Side-chain changes in a nanobody against an ANTAR domain-containing protein

The starting design is a nanobody modelled against a largely helical site on an ANTAR domain-containing protein from Intrasporangiaceae. All structures and outcomes here are computed predictions, not assay results.

Target sequence: MTRQQDADAQMAERVALLRNKVTNLELALEHSRDIGVAMGILMATEKVTRDCAFGMLSTISQNQNRKLYVVARQVIETGTMPVAEKPPA

Starting nanobody: QVKLQESGGGLVQPGESLTLSCAVSVRVDELVQSGWYRQAPGKQREMVASIFRSGSTLYLDSVKGRFTVSRDNTKNTVKLQMNSLKPEDTAIYYCNAYTEYDGDFGSYWGQGTQVTVSS

The two are predicted to dock like this:
């Protein structure tokens, strides 16, 4: 391989790495927005602080072995605090 | 990744006190939430105490007034002071923390430390 072919291959690898990072950040941003909306719903419906709303989500997340953003989406879909759910087997 | 390591568990008599410590591999003042869960044999895991980045706290009703969660920024630890211990407090205690890293929320756990209050 020539030195130019090595440089081109290295550049292509860096571009692919950056594209993957952008995709991951876009997903994380979407998850963060969902968590924020869910917290807002809980603050309004439960009359609690921001920290308490996060604690409600995190406690449910841990007790049900579910990702935080999944619990948040359930709050968004129902407009209420999630019902306790049996952990998956 | 964040590593958490508990210490300070043991066997005590009712009414005695214990202090649990959790060493954290990242700065404790950057944790979104940290604190303690416990699990007794045959029971579901339950949140005992949480401390948030702001310094505000939440407690399980049955430990409120007896347990205090805190952070020590100098030693980079999360602590649980447990006073007036009862046999019902017997459980494995786990340190837990949430971080926001690279746009993603991560939840991390220690291996647990046993607390036994003799009946």
């Amino acid at each position: 391989m020539t030195r130019q072919q090595d440089a081109d291959a290295q550049m292509a690898e860096r571009v692919a790495l950056l594209r993957n990072k952008v995709t991951n950040l876009e997903l994380a941003l979407e998850h963060s927005r969902d968590i924020g909306v869910a917290m807002g719903i809980l603050m309004a419906t439960e009359k609690v602080t921001r920290d308490c709303a996060f604690g409600m989500l995190s406690t449910i997340s841990q007790n049900q072995n579910r990702k935080l953003y999944v619990v948040a989406r359930q709050v968004i879909e129902t407009g209420t605090m999630p019902v306790a759910e049996k952990p998956p087997a | 990744q964040v590593k958490l390591q508990e210490s300070g568990g043991g066997l005590v008599q009712p009414g005695e006190s214990l202090t649990l410590s959790c060493a954290v591999s990242v700065r404790v003042d950057e944790l979104v939430q940290s604190g303690w869960y416990r699990q007794a044999p045959g029971k579901q895991r339950e949140m005992v105490a949480s401390i948030f980045r702001s310094g505000s706290t939440l407690y399980l009703d049955s430990v409120k007034g007896r347990f205090t969660v805190s952070r020590d920024n100098t030693k980079n630890t999360v602590k649980l002071q447990m006073n007036s211990l009862k046999p019902e407090d017997t459980a494995i205690y786990y340190c837990n923390a949430y971080t926001e890293y690279d746009g993603d929320f991560g939840s991390y756990w220690g291996q647990g430390t046993q607390v036994t209050v003799s009946s």

Numbering is sequential along each chain, and residues belong to the nanobody unless marked as the target's. CDR2 sits beside target D51, which hydrogen-bonds to S54 and S56. Side chains from all three CDRs surround target F54, while CDR3 and framework residues Y37, R45 and W109 meet target Q62. Each variant is built on and compared with the incumbent, the best design so far, initially this one.

1. With F52Y and G103K, predicted binding is worse than the incumbent's. In CDR2, F52 packs against target D51, F54 and G55; tyrosine loses the F54 contact, and L58 leaves target C52. In CDR3, K103 reaches target L27 and H31, and D104 gains a salt bridge to target K67. These gains apparently fail to offset the lost packing.

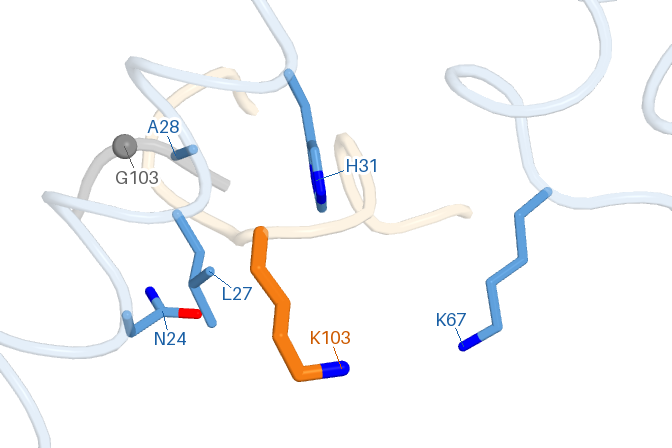
G103K near target L27, H31 and K67, with the old binder laid onto the new pose; close-ups show old side chains gray, new ones orange and target residues blue. The close-ups each come from a single predicted structure, whose polar contacts are dashed; the discussion ignores those that don't recur across predictions.

2. If F52R and Y98H are tested together, the variant should come out far behind the incumbent. Y98, in CDR3, lies against target F54, S58, Q62 and L68 and hydrogen-bonds to S58 and Q62. Both large rings give way to more polar groups, plausibly weakening the packing, but no reliable pose emerges to show how.

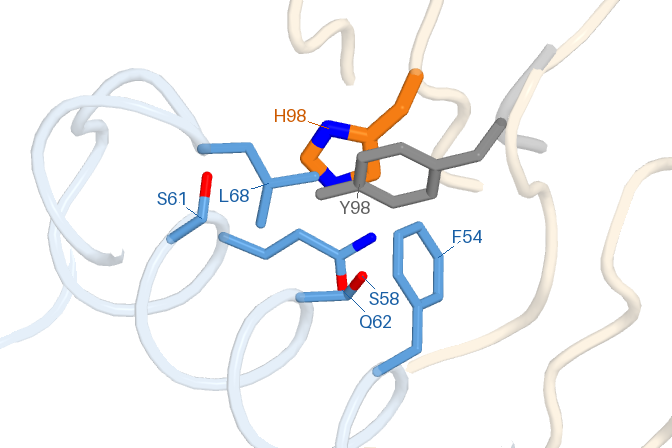
Y98H with target F54, S58, Q62 and L68.

3. Relative to the incumbent, S54Y with E100Y makes a poorer predicted binder. Serine's hydrogen bond to target D51 gives way to a backbone bond and packing against target R50 and D51, while L58 loses target C52. The larger ring may unsettle CDR2. In CDR3, E100 grazes target S32, and tyrosine finds no lasting partner.

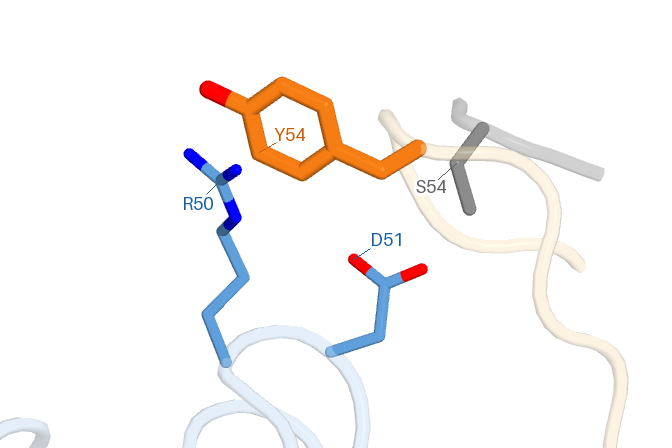
S54Y with target R50 and D51.

4. Carrying N96S and S107I, the modelled complex appears less stable than the incumbent. Both CDR3 positions face target Q62. The shorter S96 loses asparagine's faint contact, and I107 packs where serine made a hydrogen bond. The target's amide seems to prefer a polar partner.

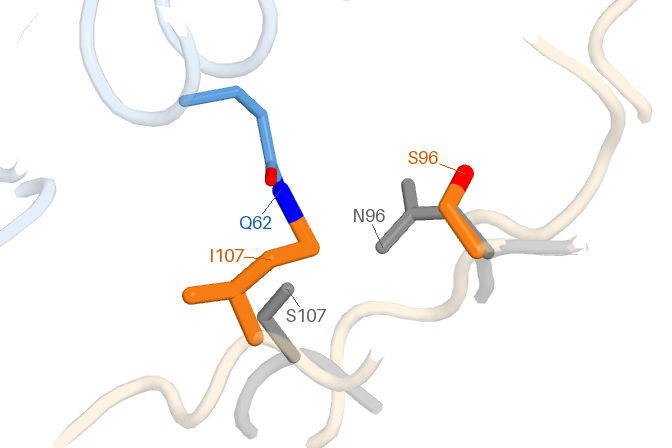
S107I and N96S with target Q62.

5. With F52H and F105N, the predicted interaction loses much strength against the incumbent. F105, in CDR3, rests on a hydrophobic patch of target I35, F54 and L68, which a small polar asparagine would cover poorly. No dependable pose is found, and histidine at 52 may share the responsibility.

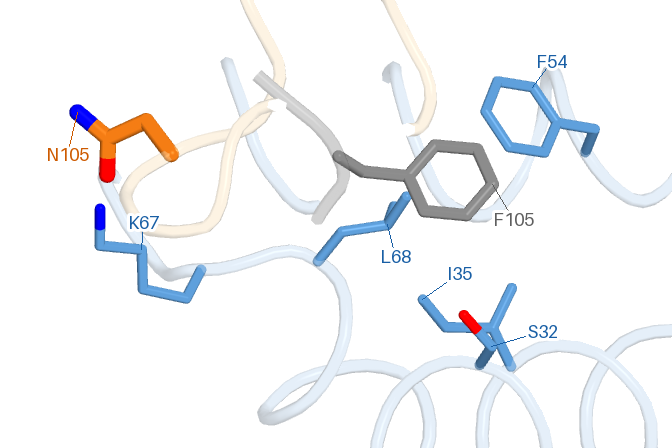
F105N laid onto the earlier pose, with target I35, F54 and L68.

6. The S56V, Y98F, D102G variant shows far poorer predicted binding. The first two mutations remove hydroxyls from residues that hydrogen-bond to target D51, S58 and Q62. The third removes a slight CDR3 contact with target L25 and A28 and may loosen the loop. Without a credible pose, the cause stays open.

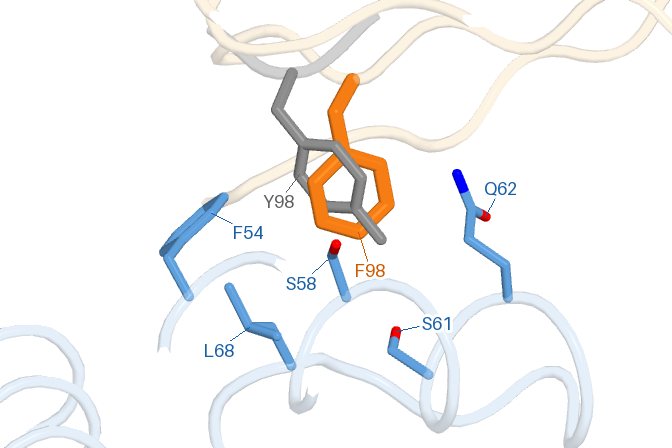
Y98F with target F54, S58, Q62 and L68.

7. After F52N, N96H and G103W, computed binding is much worse than the incumbent's. Position 52 again loses its phenyl ring, and larger groups replace residues that only brush the target, at Q62 and at A28 and S32. Lost packing or crowding could be responsible; the pose is too uncertain to say.

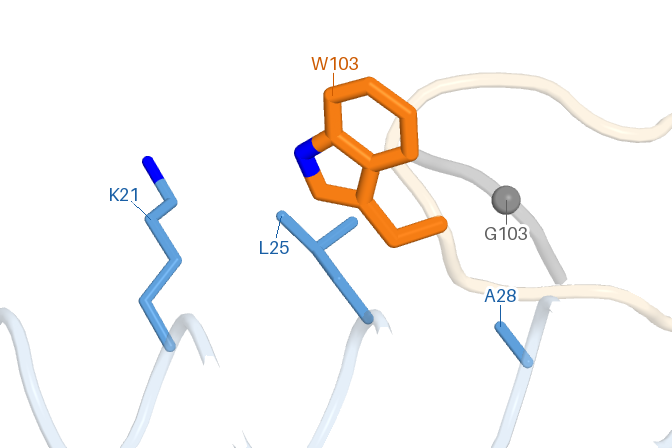
G103W laid onto the earlier pose, with target K21, L25 and A28.

8. If Y98F and G103L are tested together, the variant should come out about level with the incumbent, which stays. F98 keeps tyrosine's packing without its hydrogen bonds, and L103 makes no sustained contact. The hydroxyl at 98 therefore looks dispensable, and its removal is unlikely to explain variant 6 alone.

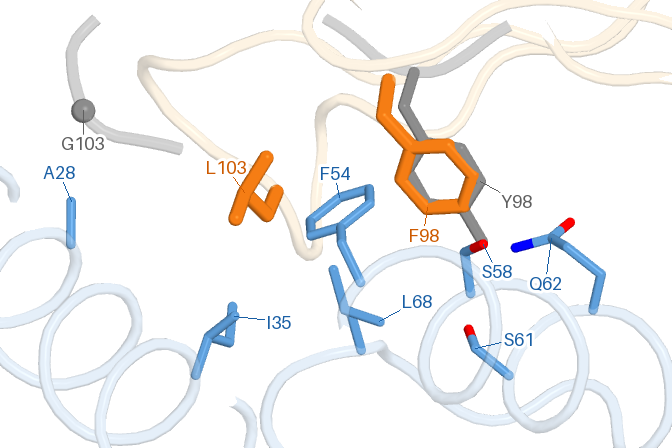
Y98F and G103L with target A28, F54, S58, Q62 and L68.

9. Relative to the incumbent, S56I with D102T gives a poorer predicted binder. Isoleucine cannot make serine's hydrogen bond to target D51, and T102 only skims the target around A28 and S32. The nanobody shifts, gaining contacts with target M39, Q62 and N63 but separating L58 from target C52 and F105 from target I35. Together with variant 6, this suggests that position 56 needs its hydroxyl.

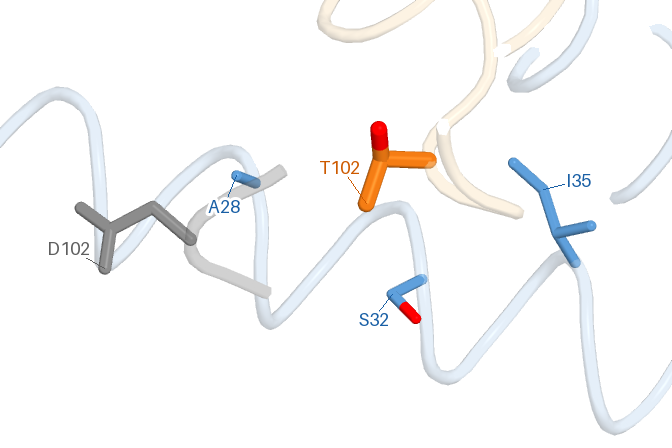
D102T with target A28, S32 and I35, the old binder laid onto the new pose.

10. Carrying S54Y, D104F and S107G, the complex appears less stable than the incumbent in the model. Y54 hydrogen-bonds to target R50 as well as D51, but G107 gives up the bond to target Q62, and F104 merely trades a light touch on target A28 for one on H31. The pose moves, taking F105 off target F54 and L68 and L58 off target C52, probably a costly exchange.

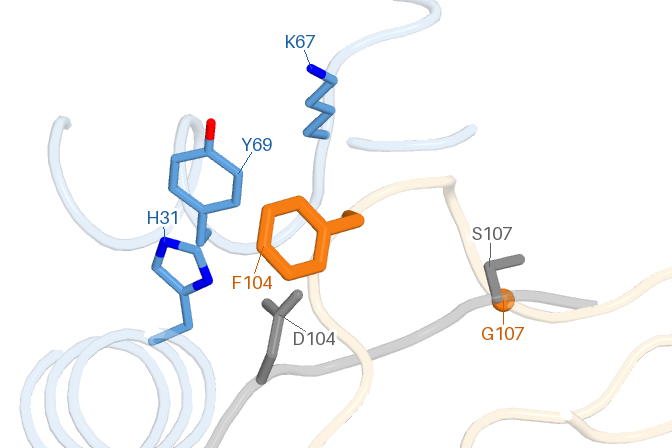
D104F and S107G with target H31, K67 and Y69, the old binder laid onto the new pose.

11. With Q33H and F105W, the computed interaction weakens greatly against the incumbent. Q33, in CDR1, packs on target F54 and hydrogen-bonds to target S58. Histidine may not reproduce that geometry, and tryptophan may overfill the space at 105, but no trustworthy pose is available to check either idea.

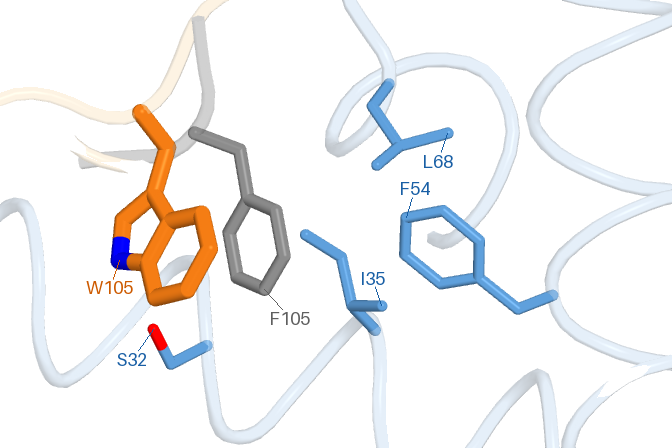
F105W laid onto the earlier pose, with target I35, F54 and L68.

12. The Y98F, E100Q variant shows better predicted binding and becomes the incumbent. F98 again preserves the ring's packing. Q100 hydrogen-bonds to target S32, which glutamate only grazed, and D104 settles against target A28. Since Y98F brings no gain in variant 8, the neutral amide, able to donate as well as accept hydrogen bonds, is the likelier source of improvement.

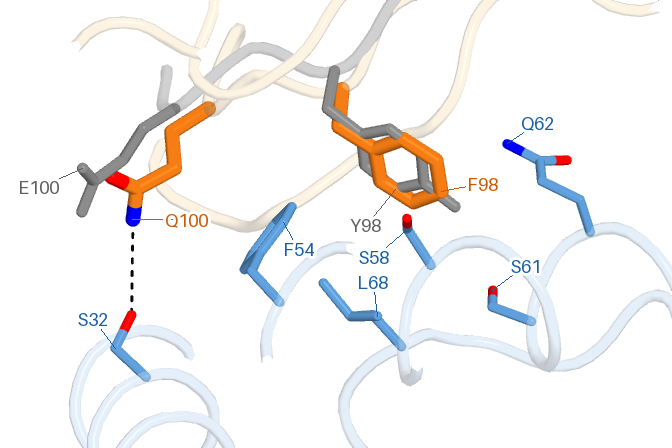
Y98F and E100Q with target S32, F54, S58 and Q62.

13. After Q100L and F105K, predicted binding is far worse than the incumbent's. Leucine loses the bond to target S32, lysine abandons target I35, F54 and L68, and D104 leaves target A28. Each new side chain seems mismatched, one nonpolar beside a hydroxyl and the other charged beside a hydrophobic patch.

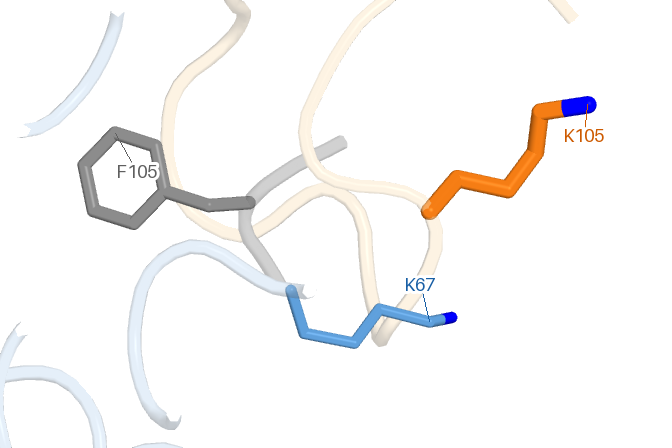
F105K with target K67, the old binder laid onto the new pose.

14. If D29S, Q33A and S107D are tested together, the variant should fall well behind the incumbent. D29, in CDR1, has no steady partner to lose. Alanine, however, is too short for glutamine's contacts with target F54 and S58, and aspartate puts a charge beside target Q62. Either could matter, as the complex cannot be placed with confidence.

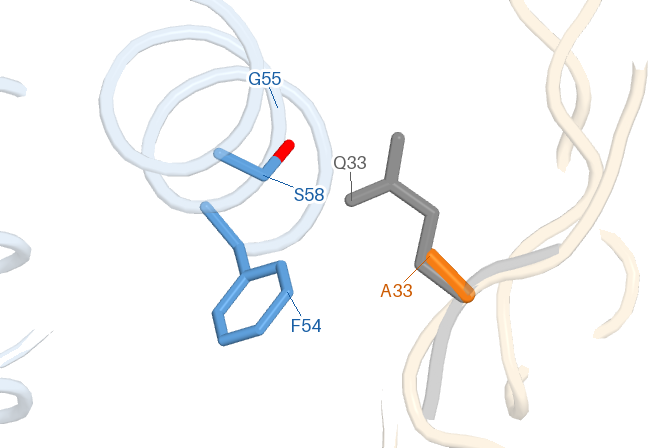
Q33A laid onto the earlier pose, with target F54, G55 and S58.

15. Relative to the incumbent, V32Y with F105L makes a poorer predicted binder. In CDR1, tyrosine packs on target F54 as valine does. L105 retains target F54 and L68 but misses I35, and Q100 loses its bond to target S32. Leucine appears to cover the patch less fully than phenylalanine.

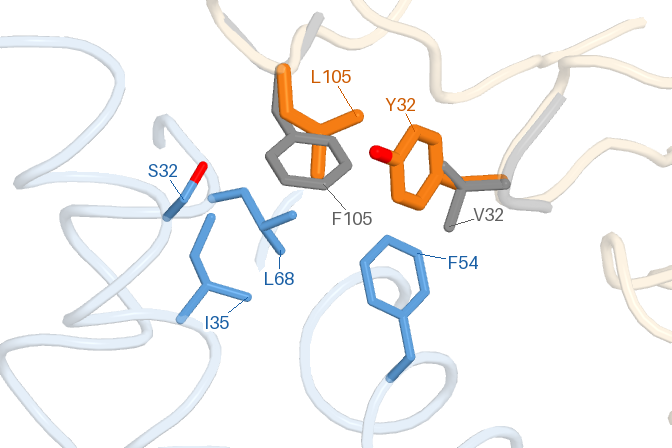
F105L and V32Y with target S32, I35, F54 and L68.

16. Carrying V28I, D29S and G106E, the modelled complex appears more stable than the incumbent, and all three mutations are kept. Neither CDR1 position holds a target contact before or after. In CDR3, E106 forms a salt bridge with target K67, where glycine had no partner. R45, N96 and D102 gain contacts with target N65, Q62 and L25 respectively, while F98 leaves target F54 and L68, and D104 leaves target A28. The charge pair is the most direct explanation, though it is not tested alone.

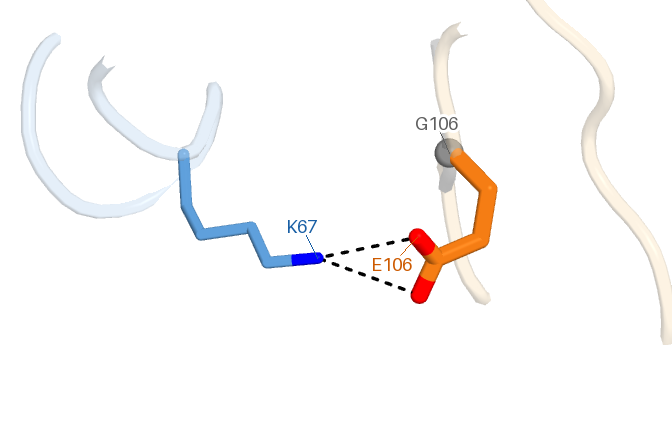
G106E with target K67.

17. With F52H, F98T and G103F, the predicted interaction loses much strength against the incumbent. F52 now packs on target D51 and G55, and F98 on target S58 and Q62. Both give way to smaller polar residues, while a ring replaces the glycine near target A28. Lost packing is a reasonable guess, but no convincing pose supports it.

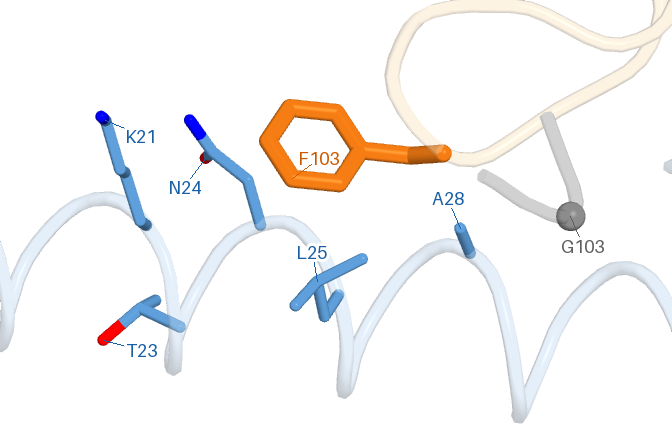
G103F laid onto the earlier pose, with target N24, L25 and A28.

The best design is variant 16, carrying V28I, D29S, Y98F, E100Q and G106E. It is predicted to bind far better than the starting design, with moderate confidence in the interface.

Final nanobody: QVKLQESGGGLVQPGESLTLSCAVSVRISELVQSGWYRQAPGKQREMVASIFRSGSTLYLDSVKGRFTVSRDNTKNTVKLQMNSLKPEDTAIYYCNAFTQYDGDFESYWGQGTQVTVSS

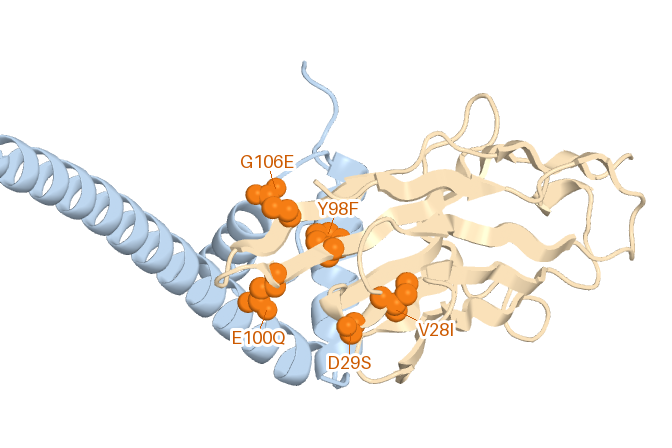
The final complex, target pale blue and nanobody pale orange, with side chains that differ from the start as orange spheres.

The predictions favor phenylalanine at 105 over target I35, F54 and L68, phenylalanine at 52 against target D51 and G55, and a phenyl ring at 98, with no need for a hydroxyl, against target S58 and Q62. Around this packing they favor matched polar partners: serines at 54 and 56 for target D51, Q33 for target S58, Q100 for target S32, N96 and S107 for target Q62, and E106 for target K67. They disfavor polar replacements for the three rings, a different size at 105, added bulk at 54, and changes that pull L58 off target C52. Extra bulk at 103 brings no predicted gain. Because every variant combines mutations, each preference for a single position remains an inference.